# Single-residue replacements in an antibody Fv designed against a Thalassoglobus E2 subunit

The target was branched-chain alpha-keto acid dehydrogenase subunit E2 from Thalassoglobus.

Target sequence: MTQDPFSEEIQQVTVPDLGTENRPVSLVNWLVSPDAKVIAGERIAELLVDSTLFHLESEHNGRLKKYLVPSGVEVQTGDFIAEIEVEKAEEY

Starting Fv, numbered sequentially along each chain: VH: EVQLVESGGGLVQPGGSLRLSCAASGFTVSDYDMTWVRQAPGKGLEWVSYIQKGRGWTYYADSVKGRFTISRDNSKNTLYLQMNSLRAEDTAVYYCARGSPEGYSFFFDVWGQGTLVTVSS VL: DIQMTQSPSSLSASVGDRVTITCQASQDIRNMLNWYQQKPGKAPKLLIYDISKLHTGVPSRFSGSGSGTDFTFTISSLQPEDIATYYCQQTLFVPFTFGQGTKVEIK

Structure prediction before any mutation:
Amino acid sequence: MTQDPFSEEIQQVTVPDLGTENRPVSLVNWLVSPDAKVIAGERIAELLVDSTLFHLESEHNGRLKKYLVPSGVEVQTGDFIAEIEVEKAEEY
Amino acid sequence: EVQLVESGGGLVQPGGSLRLSCAASGFTVSDYDMTWVRQAPGKGLEWVSYIQKGRGWTYYADSVKGRFTISRDNSKNTLYLQMNSLRAEDTAVYYCARGSPEGYSFFFDVWGQGTLVTVSS
Amino acid sequence: DIQMTQSPSSLSASVGDRVTITCQASQDIRNMLNWYQQKPGKAPKLLIYDISKLHTGVPSRFSGSGSGTDFTFTISSLQPEDIATYYCQQTLFVPFTFGQGTKVEIK
């Protein structure tokens, strides 16, 4: 093994393509706090397009490290909005 | 030395316009989120506007939305606040402030000295 | 908008006293709560961010605690140079709102 087994991977969370073309997406609420543990599939934010609410889910087990944008702002598809510290278990 | 210096305040009539400048030294403005905060005489702090580093997305308090525009000129290392359709309630000392250099930051760690804007007939 | 309510609006205390200021948010703001000090005629200065983390160079007599909607700022032993107005600020939701301030004076 050539890697540091205690290294943690940071993954960026992006606004997904919601099929809304270039219409503005609002990040209306964060559902988990910074430094909170998250599991894959857990709802982490609420995104609003027009009158339709979408739940953004974590793709990883790990820890929400920080928000990159506050609640109540407009974002676009592909914007980075959070960082997740992915906890990878490595077998010896 | 890291420093912010505001200028451009003054006396203006209601409905008038004014542009505030915030000159930065000791750091590059485009590397940081930047903000404007105001304080009416004898009153508390009120957040006014915010510009995100990178894409430069802007956010405004409802009380100024549509009337004020935050911007920056990276070649001059300067932040601006264009204030239009000024009202008496916009009378305040206006501060610019800097966010953290490492990623997104919602706290403001470096502040200028402020510049006074007075809106009166 | 999130309303931030500080208590008290002002207080007077002696050098060496423990001073406590509270801040209440109108809804859950997670840990997104900062404290600023503003001395007369000066710009605000960041003291504490994310509830309890001291900004670089801030004396250890300053501390913060709380969660969710109820937060506390403490000066463990008031010093003459601590005469100022103190503000809490939430930064979870735009607009980023400040409390109305707490003026601290020496008796």

Every effect on binding described here, like every structure, was predicted by computation rather than measured.

## Step 1: Light-chain N31→F

Predicted binding was weaker than in the starting design after light-chain N31→F in CDR-L1. The asparagine had only grazed target P34. The variant could not be placed reliably, so the cause remained unclear, and N31 was kept.

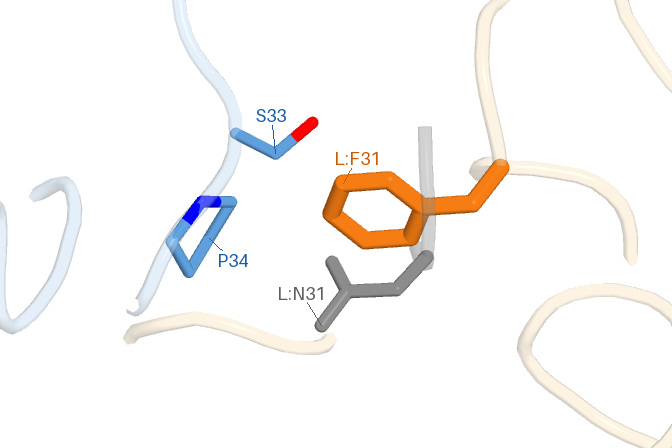
Light-chain N31→F beside target S33 and P34, with the old side chain in gray, the new one in orange and target residues in blue. Only one of the repeated predictions is pictured each time, with dashes for its possible hydrogen bonds; the discussion ignores those that don't recur across predictions.

## Step 2: Light-chain L92→F

With light-chain L92→F in CDR-L3, predicted affinity rose. Leucine had rested against target Y67 and shared a backbone hydrogen bond with target S71. Phenylalanine preserved both and also reached target W30, suggesting that a broad ring suited this aromatic patch. Elsewhere, heavy-chain R55 gained packing against target D79, and heavy-chain E102 formed a backbone hydrogen bond to target K66. This variant became the current lead.

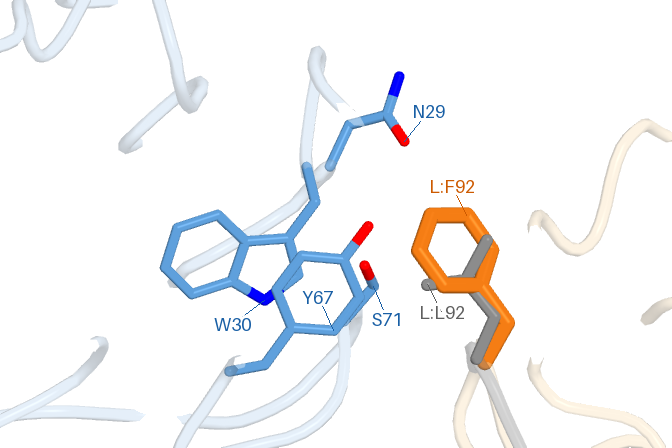
Light-chain L92→F with target N29, W30, Y67 and S71.

## Step 3: Light-chain V94→R

The variant carrying light-chain V94→R in CDR-L3 was predicted to bind far worse than the current lead. Valine had lain against target P70 and V73, its backbone hydrogen-bonded to that of target S71. No dependable pose emerged for arginine, but a long, charged side chain plausibly fitted poorly on these nonpolar residues. V94 was retained.

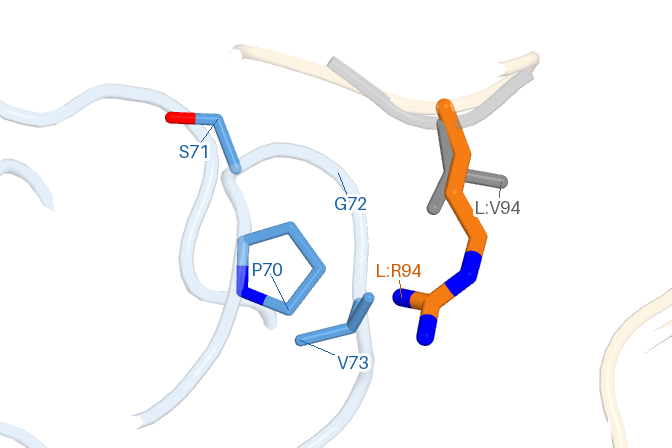
Light-chain V94→R, overlaid on the earlier design's pose, with target P70, S71, G72 and V73.

## Step 4: Light-chain T91→R

Light-chain T91→R, also in CDR-L3, made predicted binding much weaker and was discarded. Threonine had made only marginal contact with target P70. The variant's placement was uncertain, so a lack of room for arginine was only one possible explanation.

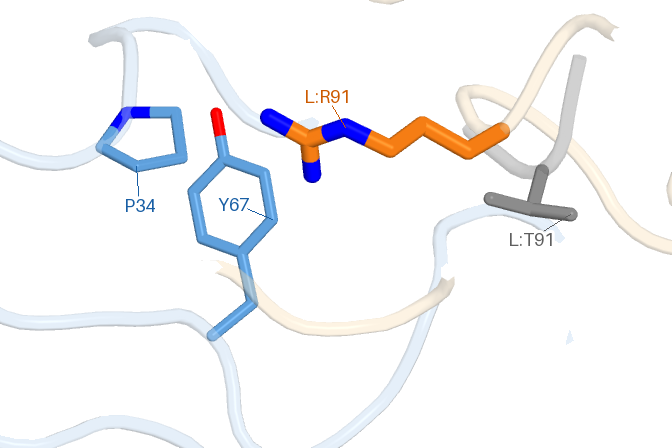
Light-chain T91→R with target P34 and Y67.

## Step 5: Heavy-chain Y104→L

Predicted affinity fell with heavy-chain Y104→L in CDR-H3. Tyrosine had packed against target K66, which leucine scarcely reached, and heavy-chain R55 lost its packing against target D79. The ring probably offered the lysine's hydrocarbon stem more surface than the shorter leucine could. The current lead was unchanged.

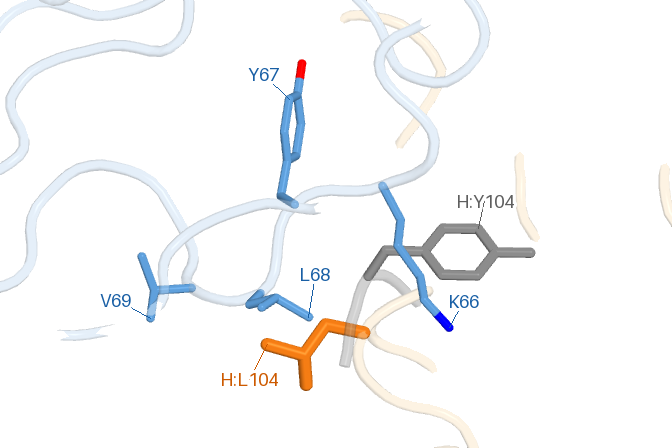
Heavy-chain Y104→L with target K66, Y67, L68 and V69.

## Step 6: Light-chain F96→I

After light-chain F96→I in CDR-L3, the Fv was predicted to bind worse. Phenylalanine had sat against target P70, whereas isoleucine made no lasting contact with the target. Aromatic rings often stack well on proline, and hydrophobicity alone seemed insufficient here. F96 stayed.

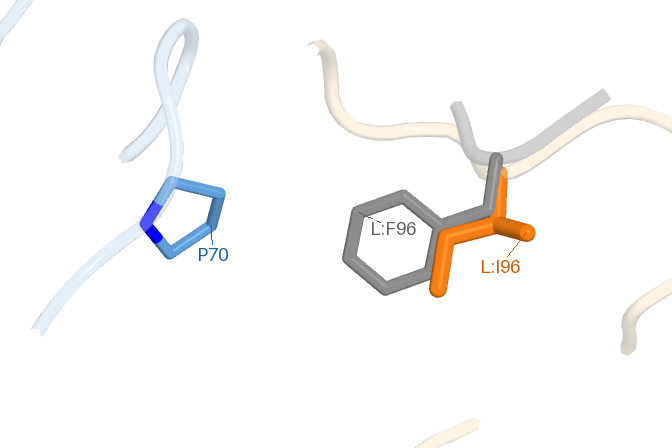
Light-chain F96→I with target P70.

## Step 7: Light-chain F96→L

Light-chain F96→L gave weaker predicted binding than the current lead and was set aside. Leucine, like isoleucine, failed to maintain contact with target P70, and the backbone hydrogen bond from heavy-chain E102 to target K66 disappeared. Both aliphatic replacements apparently lacked the ring's reach or flat face.

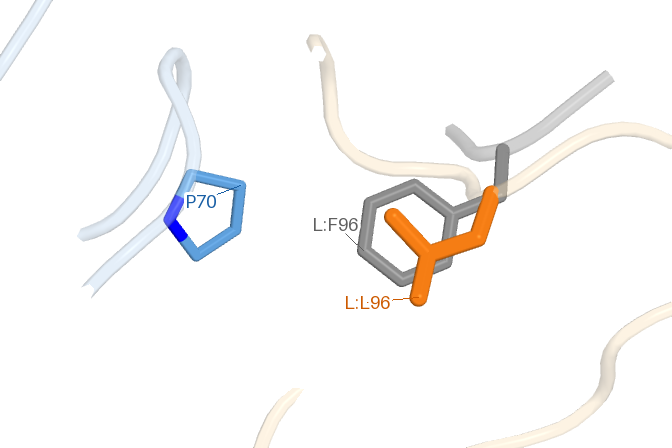
Light-chain F96→L with target P70.

## Step 8: Light-chain F92→D

With light-chain F92→D, predicted affinity fell steeply. Aspartate kept the backbone hydrogen bond with target S71 but gave up the packing against target W30 and Y67. Light-chain R30 traded its hydrogen bond to the target W30 backbone for bonds to target Y67 and the target V32 backbone. Light-chain M32 gained contact with target P34, while heavy-chain E102 lost its bond to target K66.

The order at this position, phenylalanine above leucine and aspartate far below phenylalanine, suggested that nonpolar coverage of the two target rings mattered. F92 was retained.

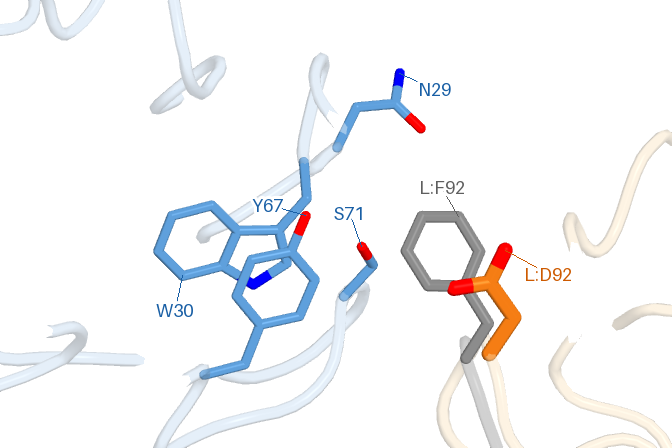
Light-chain F92→D with target N29, W30, Y67 and S71.

## Step 9: Light-chain F96→R

The light-chain F96→R variant was predicted to bind far worse and was not carried forward. The replacement removed the ring that had met target P70, and no reliable pose was obtained. Arginine may have added the cost of burying a charge to the loss of packing seen with isoleucine and leucine.

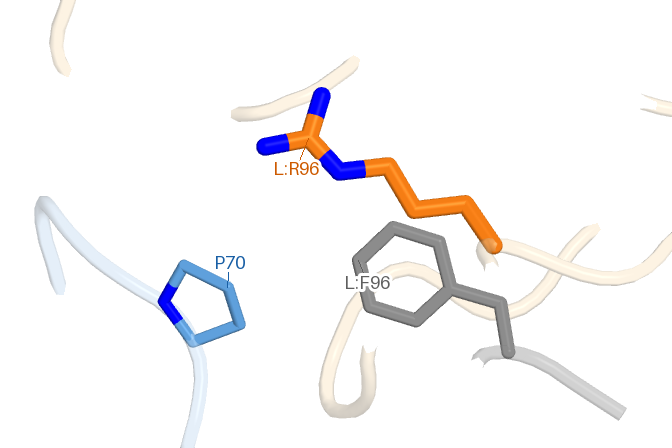
Light-chain F96→R with target P70.

## Step 10: Light-chain M32→L

Predicted binding was stronger with light-chain M32→L in CDR-L1. Methionine had packed against target Y67, while leucine engaged both Y67 and target P34. Its branched, less flexible side chain may have fitted more neatly against the two rings. Although heavy-chain R55 lost its packing against target D79, this variant, which also carried light-chain F92, became the current lead.

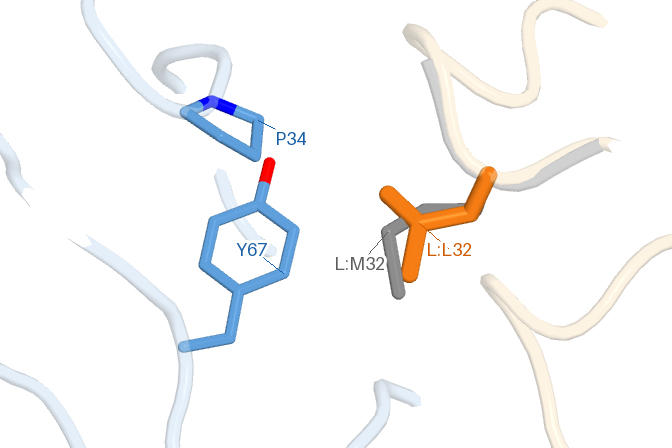
Light-chain M32→L with target P34 and Y67.

## Step 11: Heavy-chain F107→G

Heavy-chain F107→G in CDR-H3 raised predicted affinity. Neither residue touched the target consistently, and the only added contact was packing between light-chain F92 and target S71. Direct contacts therefore did not explain the result, though removing a bulky side chain may have let neighboring loops settle differently. G107 was carried forward in the current lead.

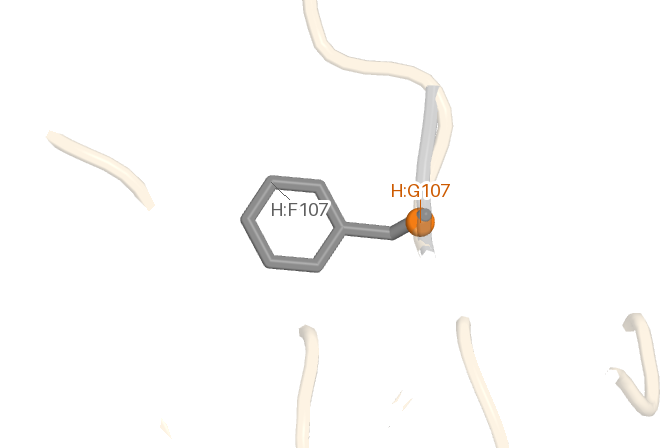
Heavy-chain F107→G, with no target residue near enough to be drawn.

## Step 12: Light-chain R30→P

Light-chain R30→P in CDR-L1 left predicted binding much weaker. Arginine had hydrogen-bonded to the target W30 backbone and lain against target S33. Proline, which cannot donate a hydrogen bond, only brushed target S33 and Y67. Heavy-chain Y104 also shifted from target P34 and K66 to V69 and P70, and heavy-chain F106 lost contact with target L68. Both the missing bond and proline's constrained backbone may have contributed. R30 was kept.

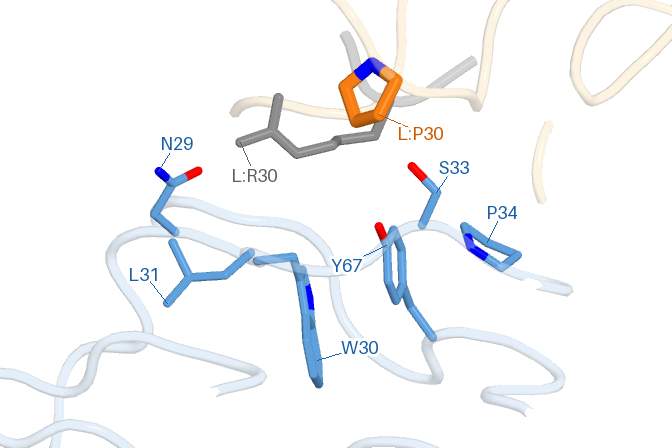
Light-chain R30→P with target N29, W30, L31, S33, P34 and Y67.

## Step 13: Light-chain R30→S

Predicted affinity fell sharply with light-chain R30→S. Serine formed a hydrogen bond to target S33, but the bond to the target W30 backbone was gone, as was the packing of light-chain F92 against target S71. Because serine and proline both fared poorly, the loss of arginine's long reach to that backbone seemed a likelier shared cause than loop rigidity. The current lead stood.

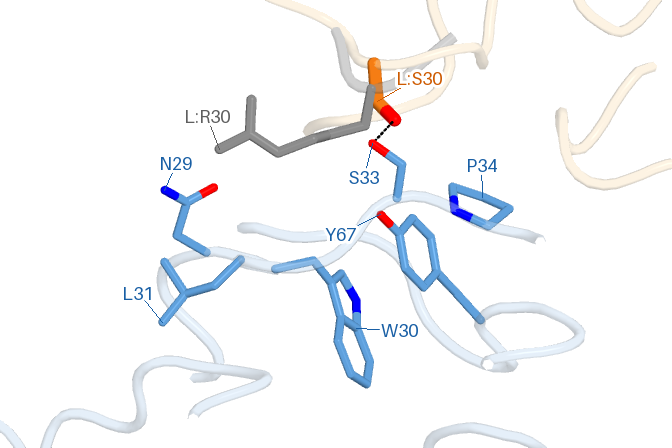
Light-chain R30→S with target N29, W30, L31, S33, P34 and Y67.

## Step 14: Light-chain T91→N

With light-chain T91→N in CDR-L3, the design was predicted to bind worse. Both residues only skimmed target P70, and the contact changes lay in CDR-H3. Heavy-chain Y104 left target P34 and K66 to pack against target Y67 and hydrogen-bond to the target V69 backbone. Heavy-chain F106 lost target L68, while heavy-chain E102 gained a backbone hydrogen bond to target K66.

Together with the arginine result, this suggested that threonine helped to organize the surrounding loops. T91 was retained.

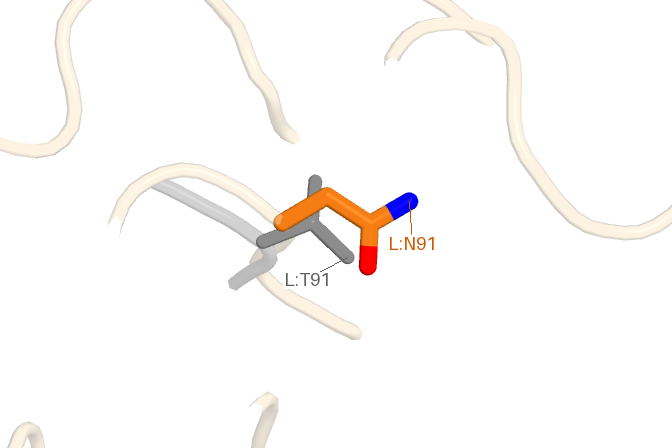
Light-chain T91→N, with no target residue close enough to appear.

## Step 15: Heavy-chain Y50→L

Heavy-chain Y50→L in CDR-H2 weakened predicted binding and was not adopted. Tyrosine had lightly touched target P70, whereas leucine had no persistent target contact; elsewhere, light-chain N31 gained packing against target P34. These small changes did not clearly account for the outcome.

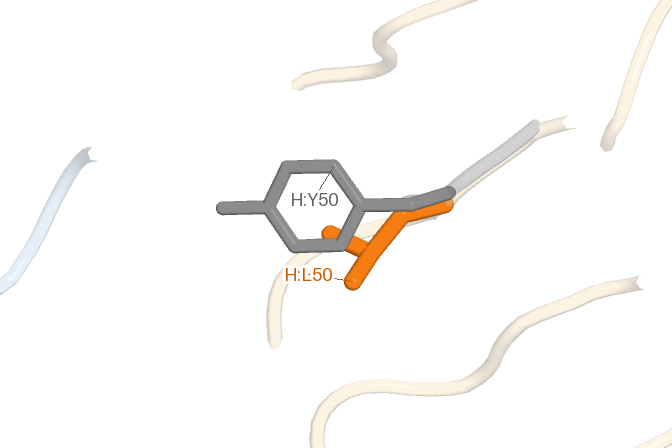
Heavy-chain Y50→L, with the old binder overlaid on the new pose and no target residue near enough to be drawn.

## Light-chain M32→L and L92→F with heavy-chain F107→G

The best design overall, reached in step 11, combined these three replacements. It was predicted to bind far better than the starting Fv, and its interface was modelled with confidence.

Final sequence: VH: EVQLVESGGGLVQPGGSLRLSCAASGFTVSDYDMTWVRQAPGKGLEWVSYIQKGRGWTYYADSVKGRFTISRDNSKNTLYLQMNSLRAEDTAVYYCARGSPEGYSFGFDVWGQGTLVTVSS VL: DIQMTQSPSSLSASVGDRVTITCQASQDIRNLLNWYQQKPGKAPKLLIYDISKLHTGVPSRFSGSGSGTDFTFTISSLQPEDIATYYCQQTFFVPFTFGQGTKVEIK

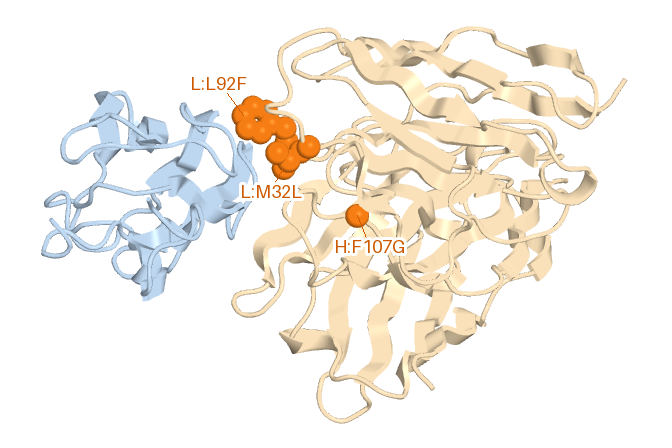
The whole final complex, with the target in pale blue, the binder in pale orange and side chains that differ from the start as orange spheres.

The predictions favored a binder that covered target W30, P34, Y67, P70 and V73 with well-fitted nonpolar side chains. On the light chain, this meant an aromatic ring at position 92 against target W30 and Y67, leucine at 32 against target P34 and Y67, a compact valine at 94 against target P70 and V73, and another ring at 96 against target P70. Hydrogen bonds to the target backbone accompanied this packing, from the long light-chain R30 side chain to target W30 and from the backbones of light-chain F92 and V94 to target S71.

Heavy-chain Y104, which met target P34 and K66, was preferred to leucine, and glycine was preferred to phenylalanine at heavy-chain 107, away from direct contact. Other modelled contacts were never tested by replacement. Heavy-chain F106 spanned target Y67 to P70, heavy-chain Y59 met target V73 and the E74 backbone, and light-chain F93 lay against target S71. Heavy-chain R55 hydrogen-bonded to target Q76 and formed a salt bridge with target D79.

The predictions most strongly disfavored the charged residues tried at light-chain 91, 92, 94 and 96, and the loss of light-chain R30. They also disfavored aliphatic substitutes for light-chain F96 or heavy-chain Y50 and Y104, phenylalanine at light-chain 31, and asparagine at light-chain 91.